# A nanobody against a YceI-like protein

The surface this nanobody covers is a stretch of beta strands and an adjoining loop, where glutamates and arginines lie beside patches of hydrophobic side chains. It belongs to a lipid/polyisoprenoid-binding YceI-like domain-containing protein from Cytophagales.

Target sequence: MKLKYLFLFVVIALWGCDEGQKSEPIRTGIYFDLVELLDQQAELLAKEKPSFTKMLTVNGETETISIELDSASQWKAQLALFYQADINKLGLETAYVTEEFPLGENQKKIIDEAKGQKATVRLIEYNYLNEQLTNIRILSRENNTVYEFDKELNLNFSFDAGMNRISSFSIIGNQDMLLKSDLSYSLKAVIGN

Starting nanobody: EVQLVESGGGLVQPGGSLRLSCAASGFAISGGTDIGWVRRAPGKGEELVARYSGFRRSTYYADSVKGRFTISADISKNTAYLQMNSLRVEDTAVYYCARILSRTPDSISYSIWGQGTLVTVSS

Computed backbone of the complex, before any changes:
């Protein structure tokens, strides 16, 4: 057996044992269930098989790619950063204040905002028009004495045939490191025709 | 509970300075919602004079106060400030600290207001 296949075999074996003994992270039910929403959307997208185009811009330079996805698992992978924004975690039960704001013209906004300075997810904003979810906006910050990583995530929905579905999403990130050049990037994704 | 408490108003002569404070509780000013200073003079509507975005660390000023007013924040004290310099009689108003919900300049929505602090500029 070649050394690289031995290393891969060892990683697979540890992953399998880890899975056999691993429990799912404990999730609370205190806040909006973003994970359930994303799971439902991934299943819908896997069934509909819409077009999927991503545009990545790094320091002003842009690349575009169109991708075909077949499974819910593939769609979940594309939404990984949104899954990471789940605040229904042990230890965060009182970390956020939830407020609802009627805004007139059949608009409503619901906000989960961090009470303290340490939580990575700073804000999750849910925007509604005519009782339909149209956008989720997420702000996150991770920092210490040597770096700061900021992200703004947007997940946009269209209402079609009696159903909300993800129509686009974006990720705008800034990375500021003490000993390295700053990095700015944006990812924009358009889903469907 | 979410609260904003203003302080620092008073009487000042034209050309003088004042510093207003807005202590926030129940949410972090380093979060995603913005803090602003809004003023109301007798017989006039609201004017957003300054806005601070804690997440982006960016500021906005109304043209009427650019170069004279500076908004800032102390994250460790969860407090925003408005430094008002070169004050004019037309700056006389009740100044309110407000939490701003809207992301666009076309439509500004406020979630809460403080009680207000009076600034009087008179000789």
């Amino acid at each position: 057996m070649k050394l690289k296949y031995l290393f891969l075999f060892v990683v697979i074996a540890l992953w399998g044992c880890d899975e056999g003994q691993k429990s799912e992270p404990i999730r609370t039910g205190i806040y909006f269930d973003l994970v359930e929403l994303l799971d439902q959307q991934a299943e819908l997208l896997a069934k509909e098989k819409p077009s999927f185009t991503k545009m990545l811009t790094v320091n002003g330079e842009t690349e575009t790619i169109s991708i075909e996805l077949d499974s819910a698992s593939q769609w979940k992978a594309q939404l990984a950063l949104f899954y990471q924004a789940d605040i229904n975690k042990l230890g965060l039960e009182t970390a956020y204040v939830t407020e609802e704001f009627p805004l007139g013209e059949n608009q409503k906004k619901i906000i989960d905002e961090a009470k303290g300075q340490k939580a990575t997810v700073r804000l999750i904003e849910y925007n509604y028009l005519n009782e339909q979810l149209t956008n989720i906006r997420i702000l996150s910050r991770e920092n210490n004495t040597v770096y700061e990583f900021d992200k703004e995530l947007n997940l946009n929905f269209s209402f079609d045939a009696g159903m909300n579905r993800i129509s686009s999403f974006s990720i705008i990130g800034n990375q500021d490191m003490l000993l390295k050049s700053d990095l700015s990037y944006s990812l924009k994704a358009v889903i469907g025709n | 509970e979410v609260q904003l408490v203003e302080s620092g108003g008073g009487l000042v002569q034209p050309g003088g300075s004042l510093r207003l404070s807005c202590a926030a509780s129940g949410f972090a000013i380093s979060g995603g919602t913005d803090i602003g200073w809004v003023r109301r003079a007798p017989g006039k509507g609201e004017e957003l004079v300054a806005r601070y975005s804690g997440f982006r660390r960016s500021t906005y000023y109304a043209d009427s106060v650019k170069g004279r007013f500076t908004i800032s924040a102390d994250i460790s004290k969860n407090t925003a400030y408005l430094q008002m310099n070169s004050l004019r009689v037309e700056d006389t108003a009740v100044y309110y600290c407000a939490r701003i919900l809207s992301r666009t300049p076309d439509s500004i929505s406020y979630s809460i207001w403080g009680q207000g602090t009076l600034v009087t500029v008179s000789s």

Nothing here is measured: the structures are predictions, and a computational model judges each change in binding from them. Numbering is sequential along each chain, not by an antibody scheme. Each mutant is made from, and compared with, the best design so far, called the incumbent.

## The three CDR loops and the charged strands

The binder's S30, in CDR1, hydrogen-bonds to target Q117 and R122, while its R57, in CDR2, pairs with target E148 near R141. What happens with S30R and R57S together? The mutant ranks far lower, and the model cannot place it reliably. An arginine near R122 may be repelled, or the lost salt bridge may matter; the two effects cannot be separated.

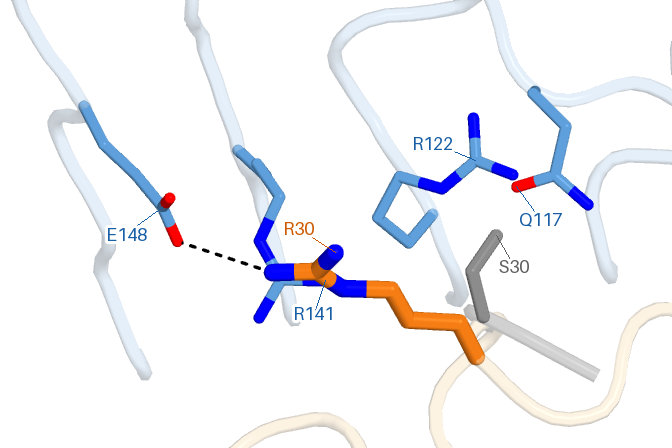
S30R is shown with target Q117, R122, R141 and E148, the old side chain in gray, the new in orange and target residues in blue. Throughout, dashed lines are the polar contacts of just the one model drawn; only those that persist from model to model count as bonds in the text.

In CDR3, binder R103 forms a salt bridge with target E125, but lies against the target's positive R137 and near K109. What does R103T do? Predicted affinity is about the same. Threonine keeps no steady contact, suggesting that the arginine's attraction and repulsion roughly cancel.

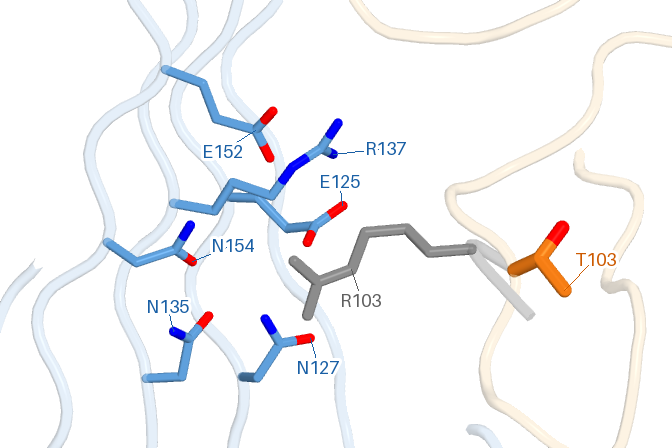
R103T is shown with target E125, N135, R137 and E152.

Binder G32, in CDR1, hydrogen-bonds through its backbone to target E113. What if G32I gives it a side chain? The modelled interaction gets much weaker, with no dependable binding arrangement. Isoleucine may be too bulky here, or may disfavor a backbone shape that glycine allows.

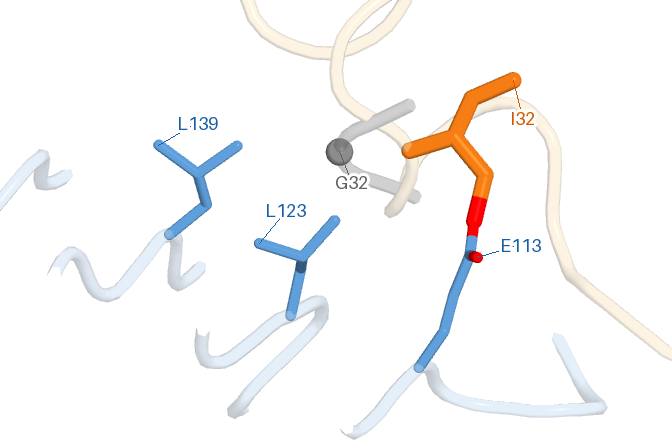
G32I is shown with target E113, L123 and L139.

How does R103Y fare, putting a ring where the binder's arginine meets target E125 and R137? It ranks about level with the incumbent. Tyrosine finds no lasting partner, so this side chain again appears dispensable.

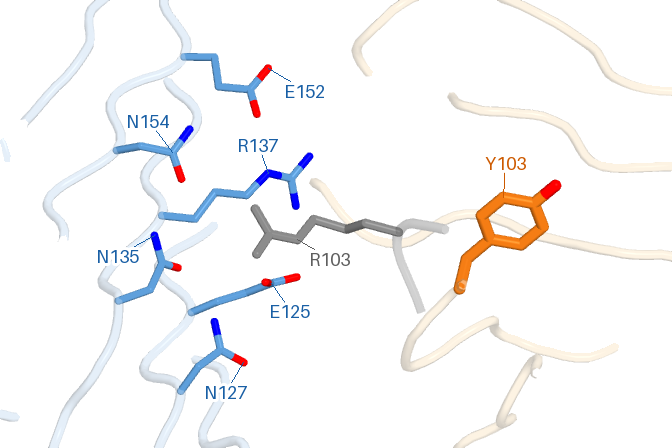
R103Y is shown with target E125, N127 and R137.

And R103N, which trades the same salt bridge for a small neutral amide? Predicted binding is essentially unchanged. Asparagine only grazes target E125 and R137, consistent with a position that contributes little on balance.

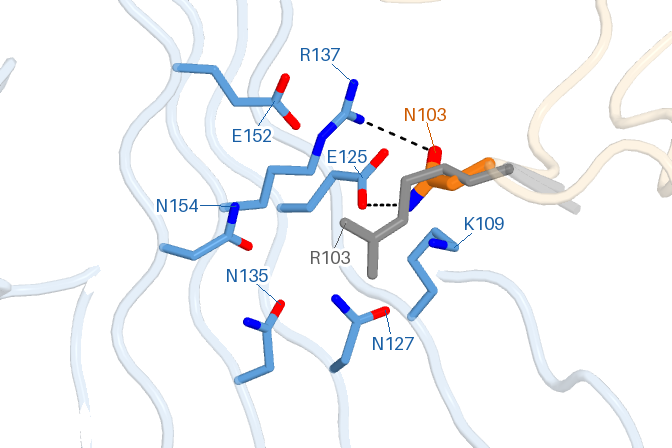
R103N is shown with target K109, E125 and R137.

What if R103N comes with G32N, at the glycine whose backbone bonds to target E113? The pair is predicted to impair binding. Binder N32 hydrogen-bonds to E113 and rests against target R122 and L123, while N103 leans on target R137. Despite other gains, binder A28 and S30 lose their bonds to target A114 and Q117. Since R103N alone is neutral, the likelier cause is a side chain at 32 displacing CDR1.

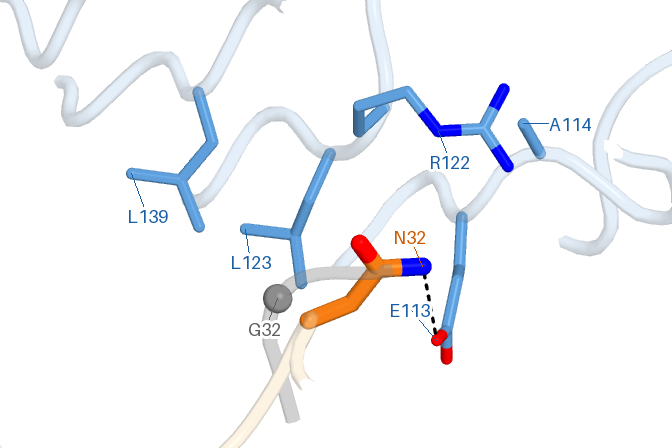
G32N is shown with target E113, A114, R122 and L123.

Binder A28 bonds backbone to backbone with target A114 and sits against G116. What comes of A28N plus G32L, beside target E113? By the model, this mutant is far less likely to bind, and its placement is uncertain. A28N may contribute, but every replacement tried at G32 accompanies a loss, suggesting that the loop needs glycine there.

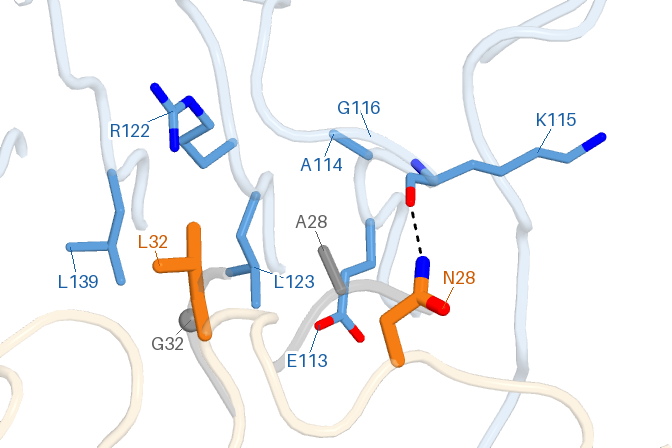
G32L and A28N are shown with target E113, A114, G116 and L123.

Binder R99, in CDR3, forms salt bridges with target E99 and E113, whereas binder G31 only brushes E113 and R122. Where do G31A and R99N leave the design? It ranks far lower, without a trustworthy modelled complex. Removing a positive charge from between the glutamates is a plausible cause, though neither replacement is tested alone.

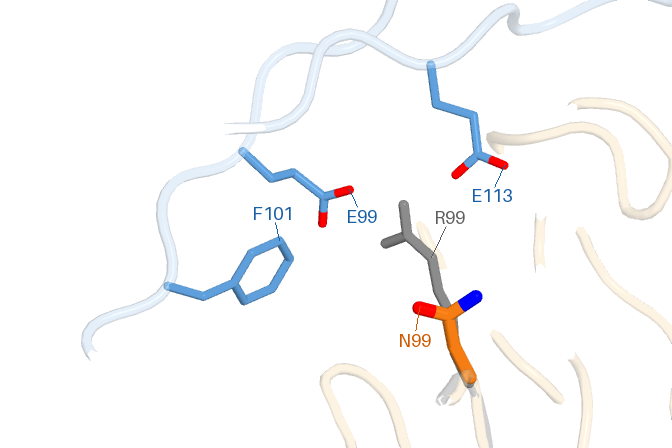
R99N is shown with target E99, F101 and E113, the mutant laid onto the earlier design's pose.

Suppose R99N comes instead with G26K, at a CDR1 glycine that scarcely reaches target V97 and K115: what then? Predicted affinity is far lower, and the model again finds no convincing fit. The shared loss of R99 points toward its salt bridges, without proving the case. The starting design remains the incumbent.

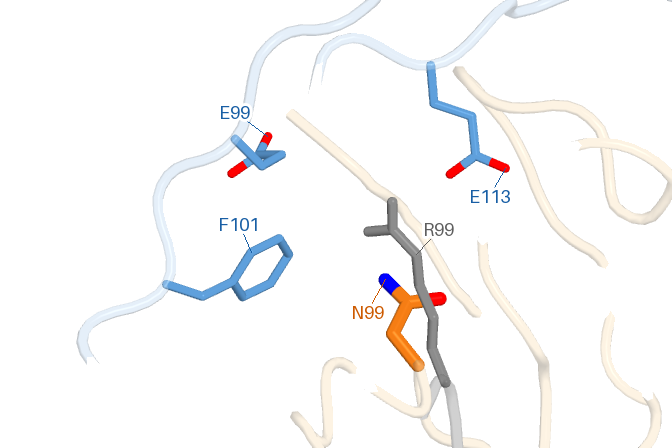
R99N is shown with target E99, F101 and E113.

## CDR1 beside target E113, Q117 and R122

What does G31S do alone, given the glycine's faint contact with target E113 and R122? It is predicted to improve binding and becomes the incumbent. Serine hydrogen-bonds to E113 and nestles against it and R122, although binder G32 loses its backbone bond to E113. A small hydroxyl side chain seems to suit this charged spot.

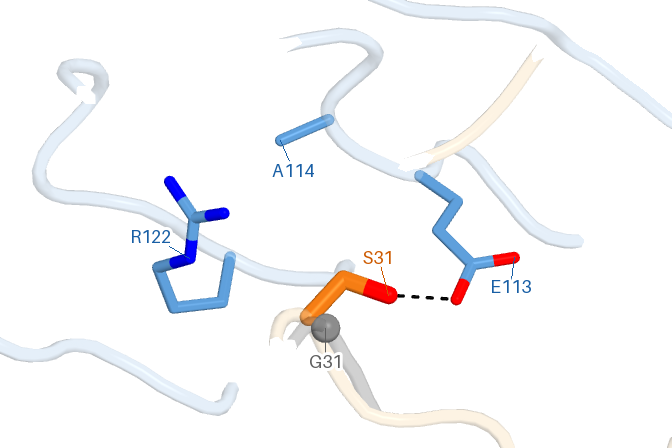
G31S is shown with target E113, A114 and R122.

Binder I29 has no steady partner, and S30 began with hydrogen bonds to target Q117 and R122. How do I29T and S30G compare? The modelled interaction gets stronger, and both are carried forward with S31. The T29 backbone bonds to Q117, G30 just skims target R141, and S31 shifts its hydrogen bond from target E113 to R122. The loop may settle more comfortably, but neither replacement can be credited alone.

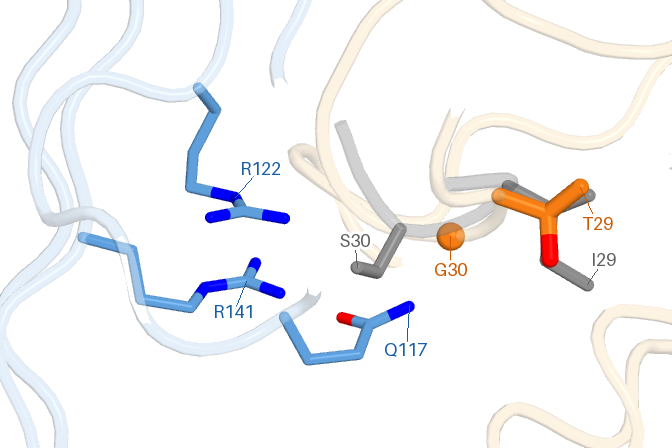
S30G and I29T are shown with target Q117, R122 and R141.

## CDR2 and CDR3 across the strands

Binder S111, in CDR3, rests against target F101. What is the effect of S111D? The mutant ranks far lower and has no reliable position on the target. A carboxylate is probably costly to bury against an aromatic ring, and nearby target E99 may repel it.

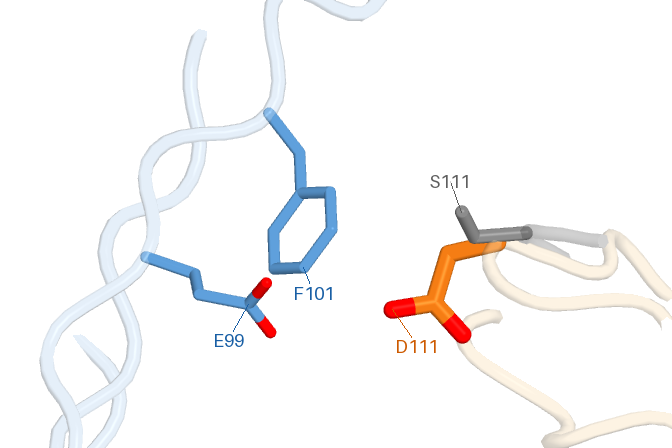
S111D is shown with target E99 and F101.

Binder F55, in CDR2, lies across target L139, S140, D150 and K151, with its backbone bonded to R141. What about F55K? Binding becomes far less likely, by the model, and no clear arrangement emerges. Lysine presumably cannot replace the ring's broad packing, and it brings positive charge toward R141 and K151.

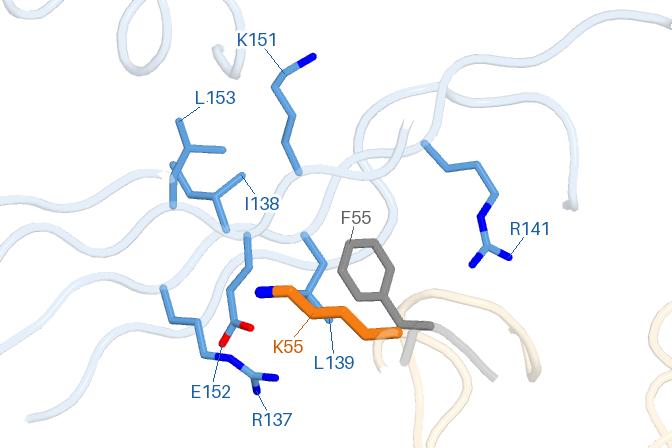
F55K is shown with target L139, R141 and K151, the mutant laid onto the earlier design's pose.

Neither binder S58, in CDR2, nor S107, in CDR3, touches the target steadily. What follows from S58T and S107D? Predicted affinity is higher, and both join the incumbent. The new residues make no steady contact either. Elsewhere, binder R103 exchanges target E152 for E125 and bonds to N135, and binder Y110 meets target L103, while binder T33 and S111 lose some packing. The effect may be indirect; the contacts do not explain it.

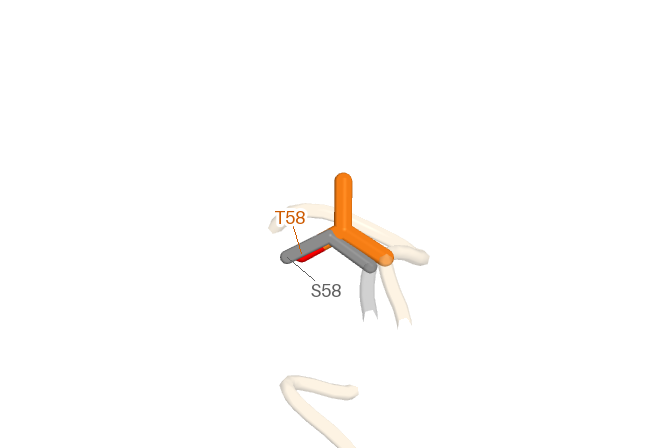
S58T is shown, with no target residue close enough to draw.

## CDR1 and CDR3 from target V97 to R137

Binder G26 lightly touches target V97 and K115, and binder F27 presses on target E113. How does CDR1 respond to G26P and F27L? The mutant ranks lower. P26 remains marginal, L27 contacts V97 and E113, and the backbone bond of binder A28 moves from target A114 to K115. That shift may reflect a poorer loop alignment, caused by either replacement or both.

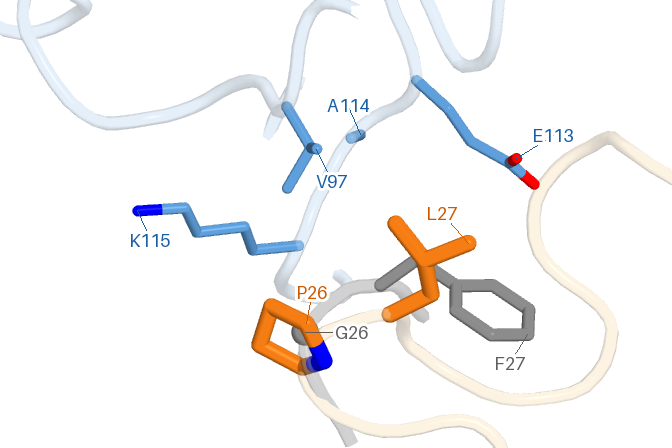
F27L and G26P are shown with target V97, E113, A114 and K115.

Binder R103 now pairs with target E125 and hydrogen-bonds to N135 and N154, still beside R137. What does R103W bring? The modelled interaction gets weaker. Tryptophan lies against target K109 and N127, while binder Y110 and I112 lose contact with target L103 and F101. Since threonine, tyrosine and asparagine were neutral earlier, either arginine matters more in this incumbent or the larger ring may disturb CDR3.

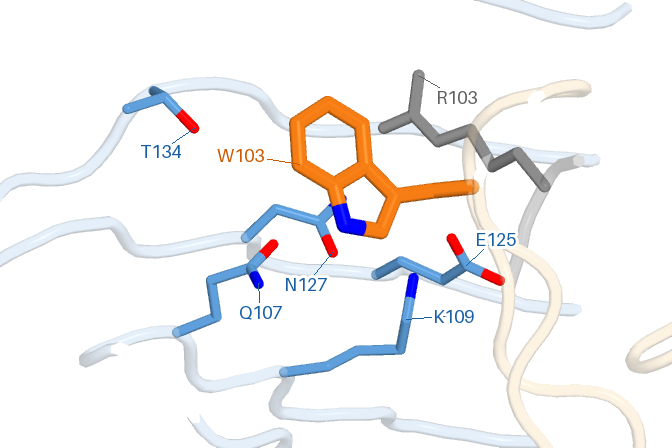
R103W is shown with target K109, E125 and N127, the old binder laid onto the new pose.

Binder T33 holds target E113 through backbone and side-chain hydrogen bonds and touches L123, while binder A28 lies along target A114 and G116. What do A28Q and T33N do? They are predicted to impair binding severely, leaving no credible placement. Glutamine may crowd the target's loop, or asparagine may miss threonine's bonding geometry.

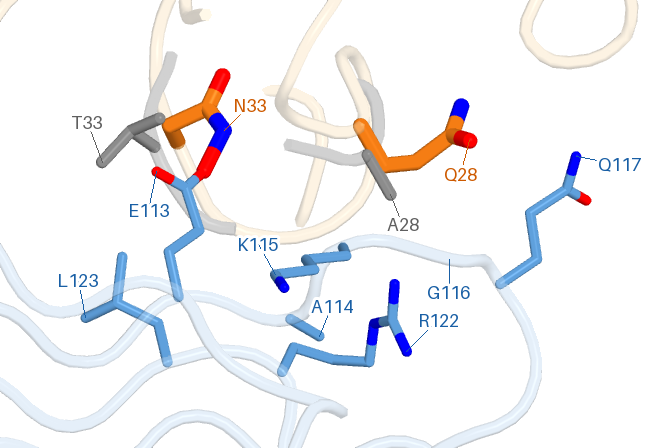
A28Q and T33N are shown with target E113, A114, G116 and L123.

## The whole interface

The best design carries I29T, S30G, G31S, S58T and S107D. It ranks far higher than the start, and its interface is predicted with confidence.

Final nanobody: EVQLVESGGGLVQPGGSLRLSCAASGFATGSGTDIGWVRRAPGKGEELVARYSGFRRTTYYADSVKGRFTISADISKNTAYLQMNSLRVEDTAVYYCARILSRTPDDISYSIWGQGTLVTVSS

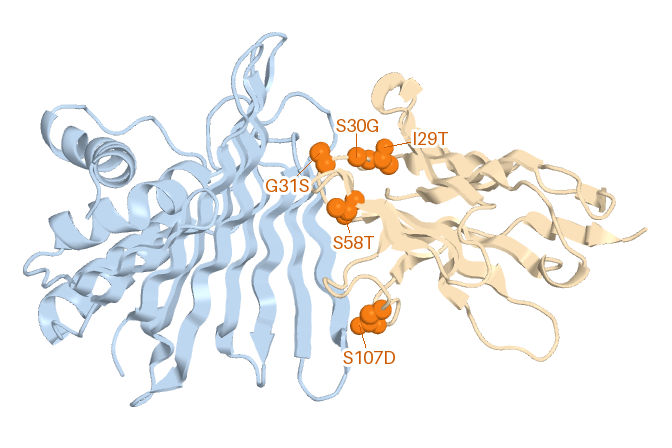
The final complex shows the target in pale blue and the binder in pale orange, with side chains that differ from the start as orange spheres.

What, then, does this target want? The predictions favor a CDR1 with small residues from 28 to 33: A28 and T29 bonding through their backbones to target A114 and Q117, S31 and T33 offering hydroxyls to target R122 and E113, and glycine at 32. They favor an aromatic F55 over target L139. They also appear to favor arginines facing acids, with binder R99 at target E99 and E113, R56 at E152, and R57 at E148 and D150, though none of these is tested alone. Binder L101, Y110 and I112 supply hydrophobic cover for target F101 and L103.

Binder position 103 tolerates several side chains in the starting design, but arginine outranks tryptophan in the final one. The predictions argue against bulk at 32, lysine at 55 and aspartate at 111, and suggest caution with any replacement that removes R99's charge or disturbs the backbone pairing of A28.